# Recognizing an integron-associated effector binding domain

A phenylalanine on a helix marked the binding site of this target, an integron-associated effector binding protein domain-containing protein from Bacillota. Around it lay other nonpolar side chains and charges of both signs. A 74-residue minibinder faced the site with its second and third helices.

Target: MINAHNIRFVQIPAMTVASIQCISTSPERDSLKAVIDFMGDIKLDNKISLIRHFGYVPQFDKCGNADIDIFERLIAIPENIEISEPFVKKIFPGGLYAACTVPIGFFDRVSKLKDIICAMPNYELVDNGQFDVIEEYLNPWNFSSYCIKQFFTDTQIDILVKVRKLYYII

Starting binder: SDEEKRQKAKQLIRDFAQTVKDNPGLSEEEVDRMRIAVGYALIDLIEAAEEQEIKNKIENLFFKLYRAGPKVKV

The two are predicted to dock like this:
């Protein structure tokens, strides 16, 4: 249950990310399979034990094709590592986010999170970019290969909604 | 058949959405339990399907449910 006691306000730093964007009939599945393989390679090659994983839905014109969707995943990486297709190196700018942890399968709770924020006098939603609503996958290390059942049972996410803290002189 | 499994997945999601719409007195906890049950039923259908393309399509339905909850349209 999402309420004011479950919401955290977190400053996410700017970071270098490996980005993969999939446009397909199942872009979340396709991108997740690629990420699992990539994260395995990165950990093994660079002895990194902790890798942050974000996802979001970019703006996308389906042009009337109801069967395709888009999804983009971002994997935090050291600046100096080499990456290859299909991944692209980018800067994730970070920012201030309202965060709430939910089990996988409950992303629609983002609307309730937004409603709570709108009722708060000292915060407002930011609505000006591609990273206004994102999710962070907690426990990505549980996967050695893609398995939808394990994904559904073992994955928790932070729903992250970008906010601005309001300060004013009365 | 695999197509029957895909159509069953769609119907499970539609039945869930309709049940929530028809029963505004359901608690959030009750809706959550129904949603989780639908999720496991979809997983069972994915595992039972033989064609990878049909598995992918049912997985897409699973993610649509994940994104939209009881307001999902399929």
């Amino acid at each position: 249950m999402i309420n004011a006691h479950n919401i955290r306000f977190v400053q996410i730093p700017a970071m270098t990310v490996a980005s993969i964007q999939c446009i397909s009939t199942s872009p979340e599945r396709d991108s997740l399979k690629a990420v699992i393989d990539f994260m395995g390679d990165i950990k093994l090659d660079n002895k990194i034990s902790l890798i942050r994983h974000f996802g979001y839905v970019p703006q996308f014109d389906k042009c009337g094709n109801a069967d395709i969707d888009i999804f983009e995943r971002l994997i935090a990486i050291p600046e100096n590592i080499e990456i290859s297709e299909p991944f692209v190196k980018k800067i994730f700018p970070g920012g201030l986010y309202a965060a709430c942890t939910v089990p996988i399968g409950f992303f629609d709770r983002v609307s309730k999170l937004k409603d709570i924020i709108c009722a708060m006098p000292n915060y407002e939603l930011v609505d000006n970019g591609q990273f206004d609503v994102i999710e962070e996958y907690l426990n990505p290390w549980n996967f050695s290969s893609y398995c939808i059942k394990q994904f559904f049972t073992d994955t928790q996410i932070d729903i992250l909604v970008k906010v601005r803290k309001l300060y004013y002189i009365i | 058949s695999d197509e029957e499994k895909r159509q069953k997945a769609k119907q499970l999601i539609r039945d869930f959405a309709q049940t929530v719409k028809d029963n505004p007195g359901l608690s959030e906890e009750e809706v959550d339990r129904m949603r989780i049950a639908v999720g496991y039923a979809l997983i069972d259908l994915i595992e039972a399907a033989e064609e990878q393309e049909i598995k992918n399509k049912i997985e897409n339905l699973f993610f649509k449910l994940y994104r939209a909850g009881p307001k999902v349209k399929v």

All structures and binding outcomes here came from computation rather than experiment. Each trial introduced mutations into the incumbent, the best binder so far.

## Trial 1: R35L, N56R, E59K

On helix 2, R35 touched target G105 and F106 and paired with D108. On helix 3, N56 and E59 both held target R29. Together, the mutations were predicted to be highly detrimental to binding. No reliable complex emerged, perhaps because two new positive charges confronted target R29.

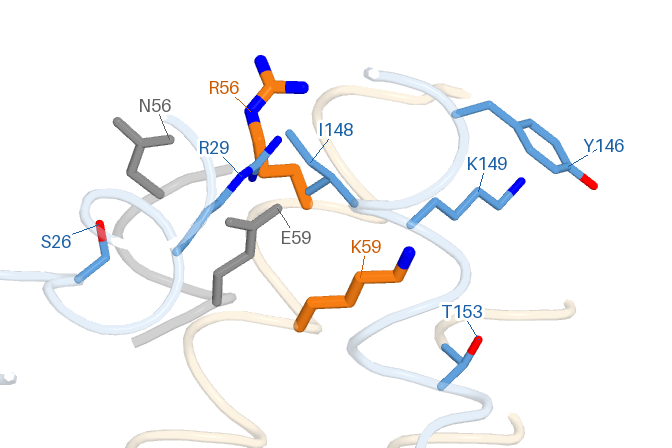
E59K and N56R near target R29 and Y146, with old side chains gray, new ones orange and target residues blue. Dashes in these pictures mark polar contacts in a single prediction; the text follows the consensus of the predictions, so the two can differ.

## Trial 2: G39L, F63Y, R67E

G39, on helix 2, grazed target F152. On helix 3, F63 lay against target E28, I148 and F151, while R67 formed salt bridges with target E28 and E135. With these mutations, predicted binding fell sharply. The binder's placement became uncertain; a glutamate facing two carboxylates was a plausible cause.

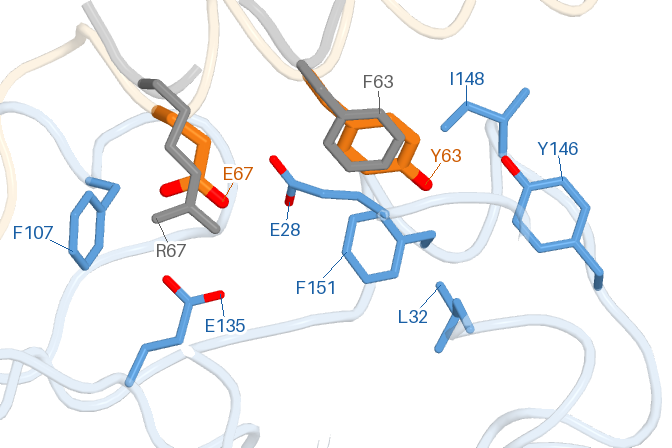
R67E and F63Y, overlaid on the incumbent's pose, near target E28, E135 and F151.

## Trial 3: E28I, F63I

Binder E28, on helix 2, paired with target R109 and K112, and F63 contacted target I148 and F151. In this variant, the modelled hold on the target was much weaker. No dependable arrangement was found, possibly reflecting the combined loss of salt bridges and aromatic packing.

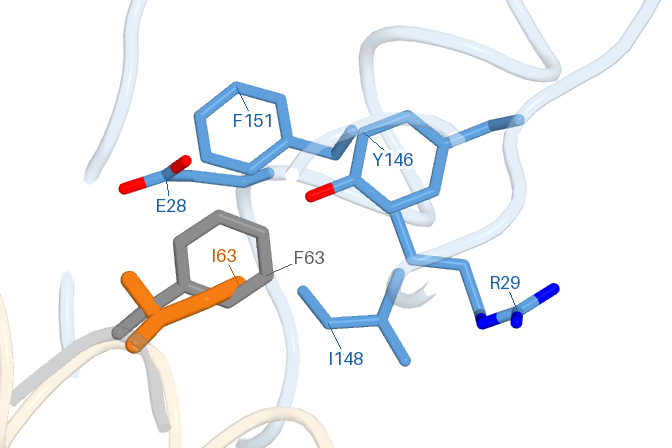
F63I beside target E28, I148 and F151.

## Trial 4: R35I, Y40E, R67K

Y40, on helix 2, rested on target F152 and T153, while both arginines formed salt bridges. The mutated sequence was predicted to bind more loosely. I35 reached target I104 and K67 kept both bridges, but E40 made no lasting contact. Losing the tyrosine's packing probably contributed.

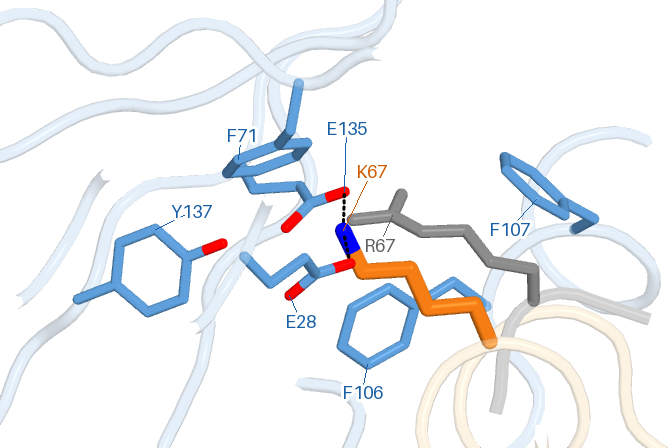
R67K among target E28, F107 and E135.

## Trial 5: I36V, E47P, R67Y

On helix 2, I36 contacted target F106 and E47 brushed target K149; R67 bridged the target's glutamates. Computed binding was greatly diminished by these mutations. The complex could not be modelled reliably. Proline may have disturbed the helix, and tyrosine could not replace arginine's charge.

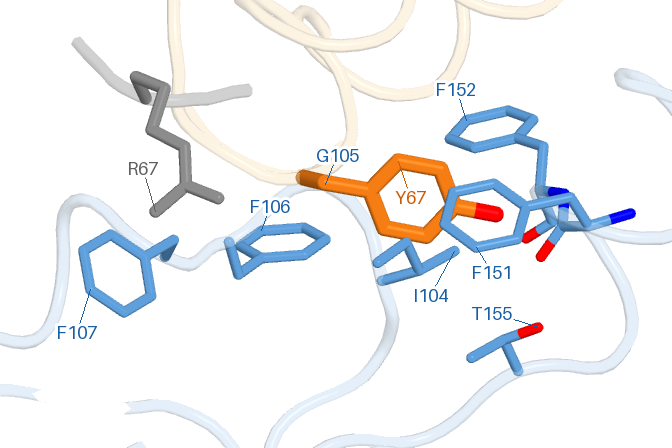
R67Y, overlaid on the incumbent's pose, near target F106, F107 and F151.

## Trial 6: E28Q, Y40L, A68R

Binder E28 paired with target R109 and K112, Y40 covered target F152 and T153, and A68, on helix 3, skimmed target D108. The expected effect on affinity was detrimental. Q28 lost both salt bridges, L40 retained only target F152, and R68 found no steady partner. The lost charge pairing may have mattered.

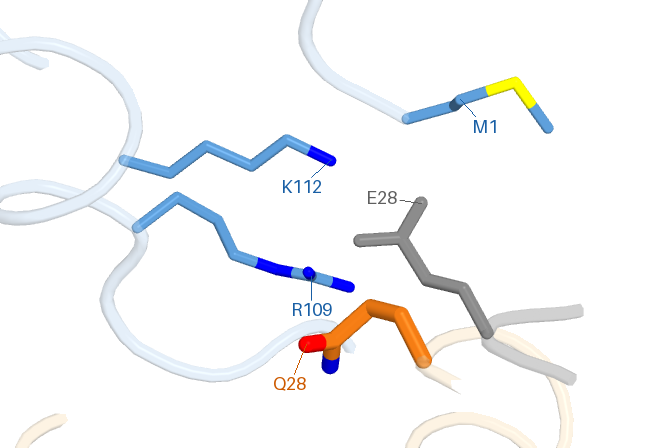
E28Q beside target M1, R109 and K112.

## Trial 7: Q52S, F62Q, F63L

On helix 3, Q52 grazed target R29, while F62 and F63 together covered target I148, F151 and F152. These mutations were predicted to harm binding. S52 lost contact, Q62 hydrogen-bonded to target R29, and L63 met target P27 and E28. Binder Y40 and I43 also left target F152, suggesting that the rings had helped organize the nonpolar interface.

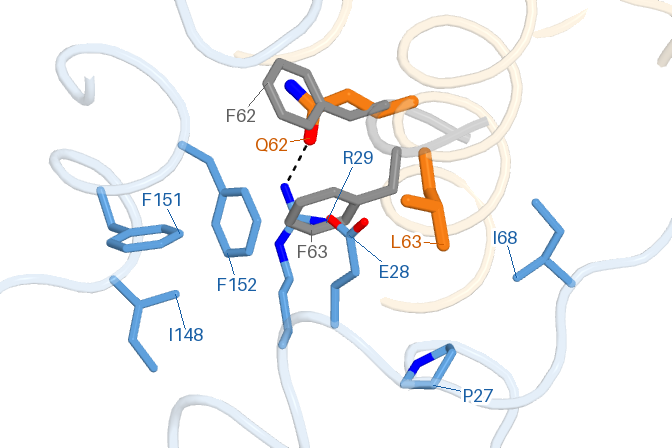
F63L and F62Q near target E28, R29, I148 and F152.

## Trial 8: E59Q, F62Y

E59 paired with target R29 and hydrogen-bonded to Y146; F62 pressed against target I148 and F152. With both mutations made, modelled binding dropped steeply, leaving no trustworthy pose. Though conservative, they removed a charge and may have pushed a hydroxyl into nonpolar surroundings.

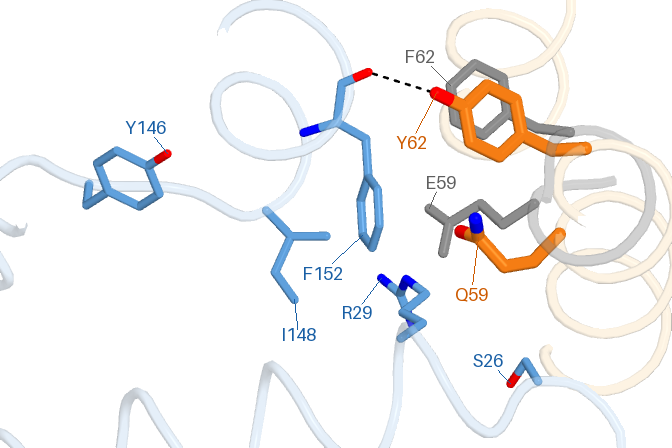
E59Q and F62Y near target R29, Y146 and F152.

## Trial 9: Y40N, N56D

Y40 lay on target F152 and T153, and N56 hydrogen-bonded to target R29. This variant's predicted grip was weaker. D56 gained salt bridges with target R29 and K33, but N40 scarcely reached F152. The new ion pairs apparently could not offset the missing ring.

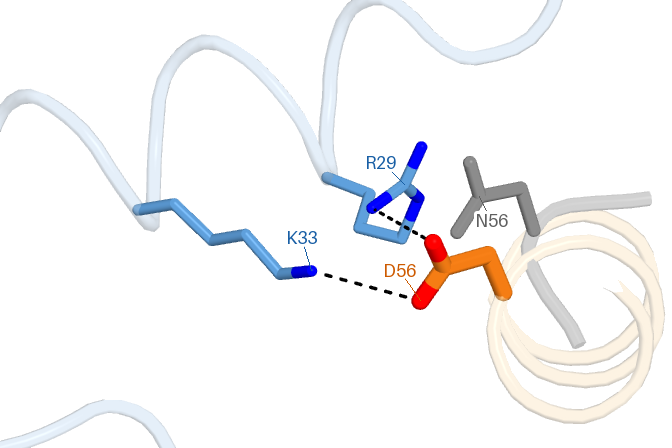
N56D beside target R29 and K33.

## Trial 10: N60R, Y66I

On helix 3, N60 hydrogen-bonded to the backbone of target T25, while Y66 contacted target I104, G105 and E135. The new sequence was predicted to bind more tightly and became the incumbent. R60 paired with target D69 and bonded to the backbone of D67. I66 settled against target F106 and F152, and binder Y40 gained a hydrogen bond to target T153. Either the new polar contacts or the nonpolar packing could have been responsible.

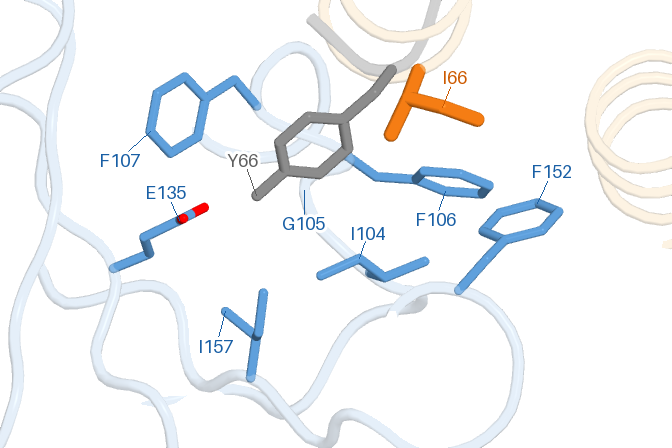
Y66I among target I104, F106, E135 and F152.

## Trial 11: E47I, R67E

E47 brushed target K149, whereas R67 now engaged target E28, F107 and the backbone of D108. Predicted binding was severely diminished, and no credible complex formed. As in trial 2, repulsion between binder E67 and the target's glutamates seemed likely.

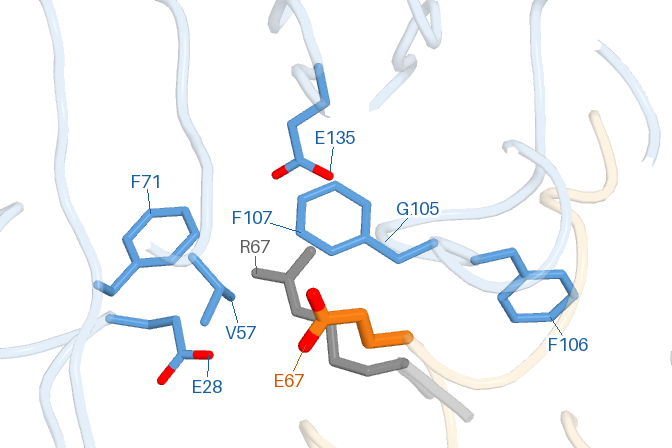
R67E, overlaid on the incumbent's pose, near target E28, F71 and E135.

## Trial 12: R35F, A68H

R35 touched target F106 and paired with D108, but sat near the like-charged R109; A68 skimmed target D108. The computed effect on affinity was beneficial, and both mutations were kept. The binder shifted, with F35 against target I104, G105, F106 and F152, and F63 gaining target R29 and I148. H68 made only glancing contacts. Exchanging a charge for a ring plausibly suited this nonpolar patch, although neither mutation was tested alone.

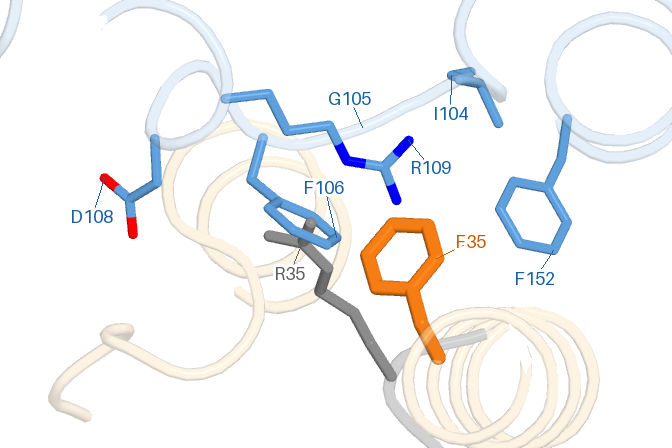
R35F among target I104, F106, R109 and F152.

## Trial 13: D32Q, E59I, R60S

D32, on helix 2, paired with target R109; E59 held target R29, Y146 and I148; R60 now lay on target T25 and S26. Applied to the incumbent, the mutations were predicted to impair binding. Q32 touched target P103 and F106, I59 merely rested on target R29, and S60 grazed target S26. Packing probably compensated poorly for the lost salt bridges.

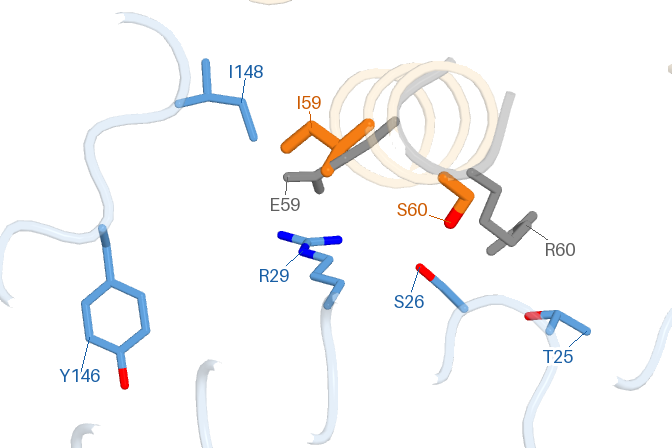
E59I and R60S near target S26, R29 and Y146.

## Trial 14: G39A, E51D, K71N

G39 scarcely reached target F152. In the binder's loops, E51 had no steady partner and K71 paired with target D108. With these mutations, predicted binding went up, and all three entered the incumbent. A39 nestled against target F152, while D51 and N71 made no lasting contact. Alanine may have filled a gap and steadied the helix, but its contribution was not isolated.

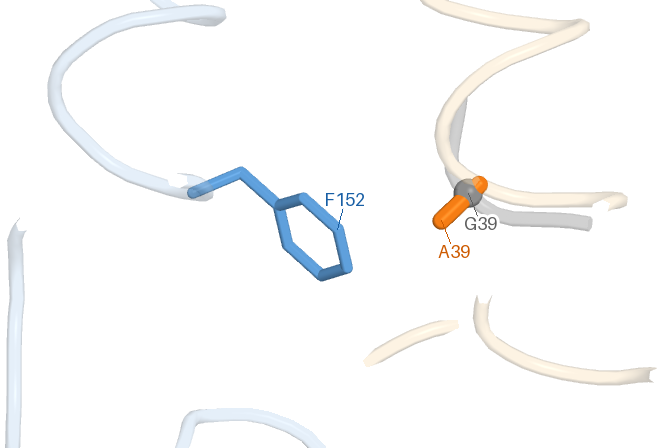
G39A beside target F152.

## Trial 15: E59W, F62I

E59 still held target R29, Y146 and I148, and F62 covered target I148 and F152. In this variant, the modelled hold was far weaker. The binder had no reliable placement, perhaps because bulky tryptophan abolished the salt bridge while isoleucine replaced the ring poorly.

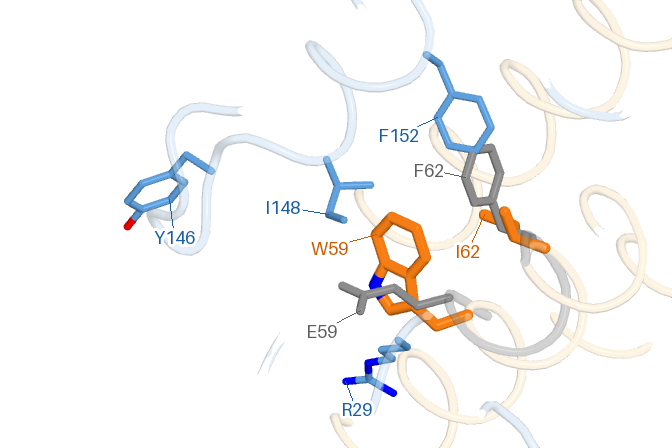
E59W and F62I near target R29, Y146, I148 and F152.

## The resulting binder

The best design came from trial 14 and carried R35F, G39A, E51D, N60R, Y66I, A68H and K71N. It was predicted to bind far better than the starting binder, with a confidently modelled interface.

Final binder: SDEEKRQKAKQLIRDFAQTVKDNPGLSEEEVDRMFIAVAYALIDLIEAAEDQEIKNKIERLFFKLIRHGPNVKV

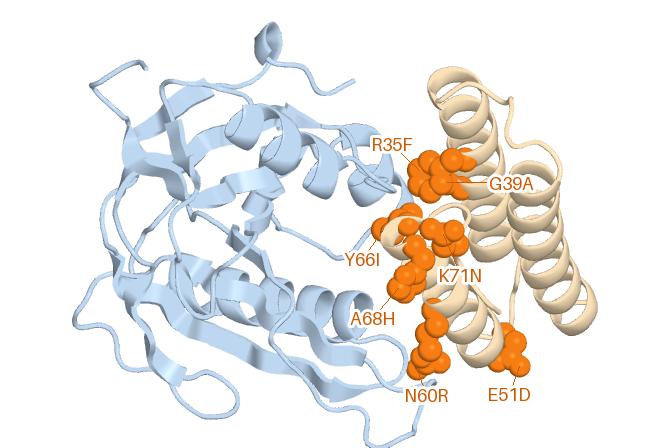
The final complex, with the target pale blue, the binder pale orange and side chains differing from the start as orange spheres.

## What the target favored

The predictions favored a nonpolar enclosure for target F152 and nearby I148 and F151: aromatic rings at binder positions 35, 40, 62 and 63, alanine at 39, and isoleucine at 43 and 66. Around it they favored complementary polar groups. Binder E28 and D32 faced target K112 and R109, binder N56 and E59 held target R29, and binder R67 bridged target E28 and E135.

Changes to avoid, according to the predictions, included removing the acid at binder position 28 or 59, reversing the charge at 67, and replacing Y40, F62 or F63. Because mutations always came in groups, each of these preferences remained an inference.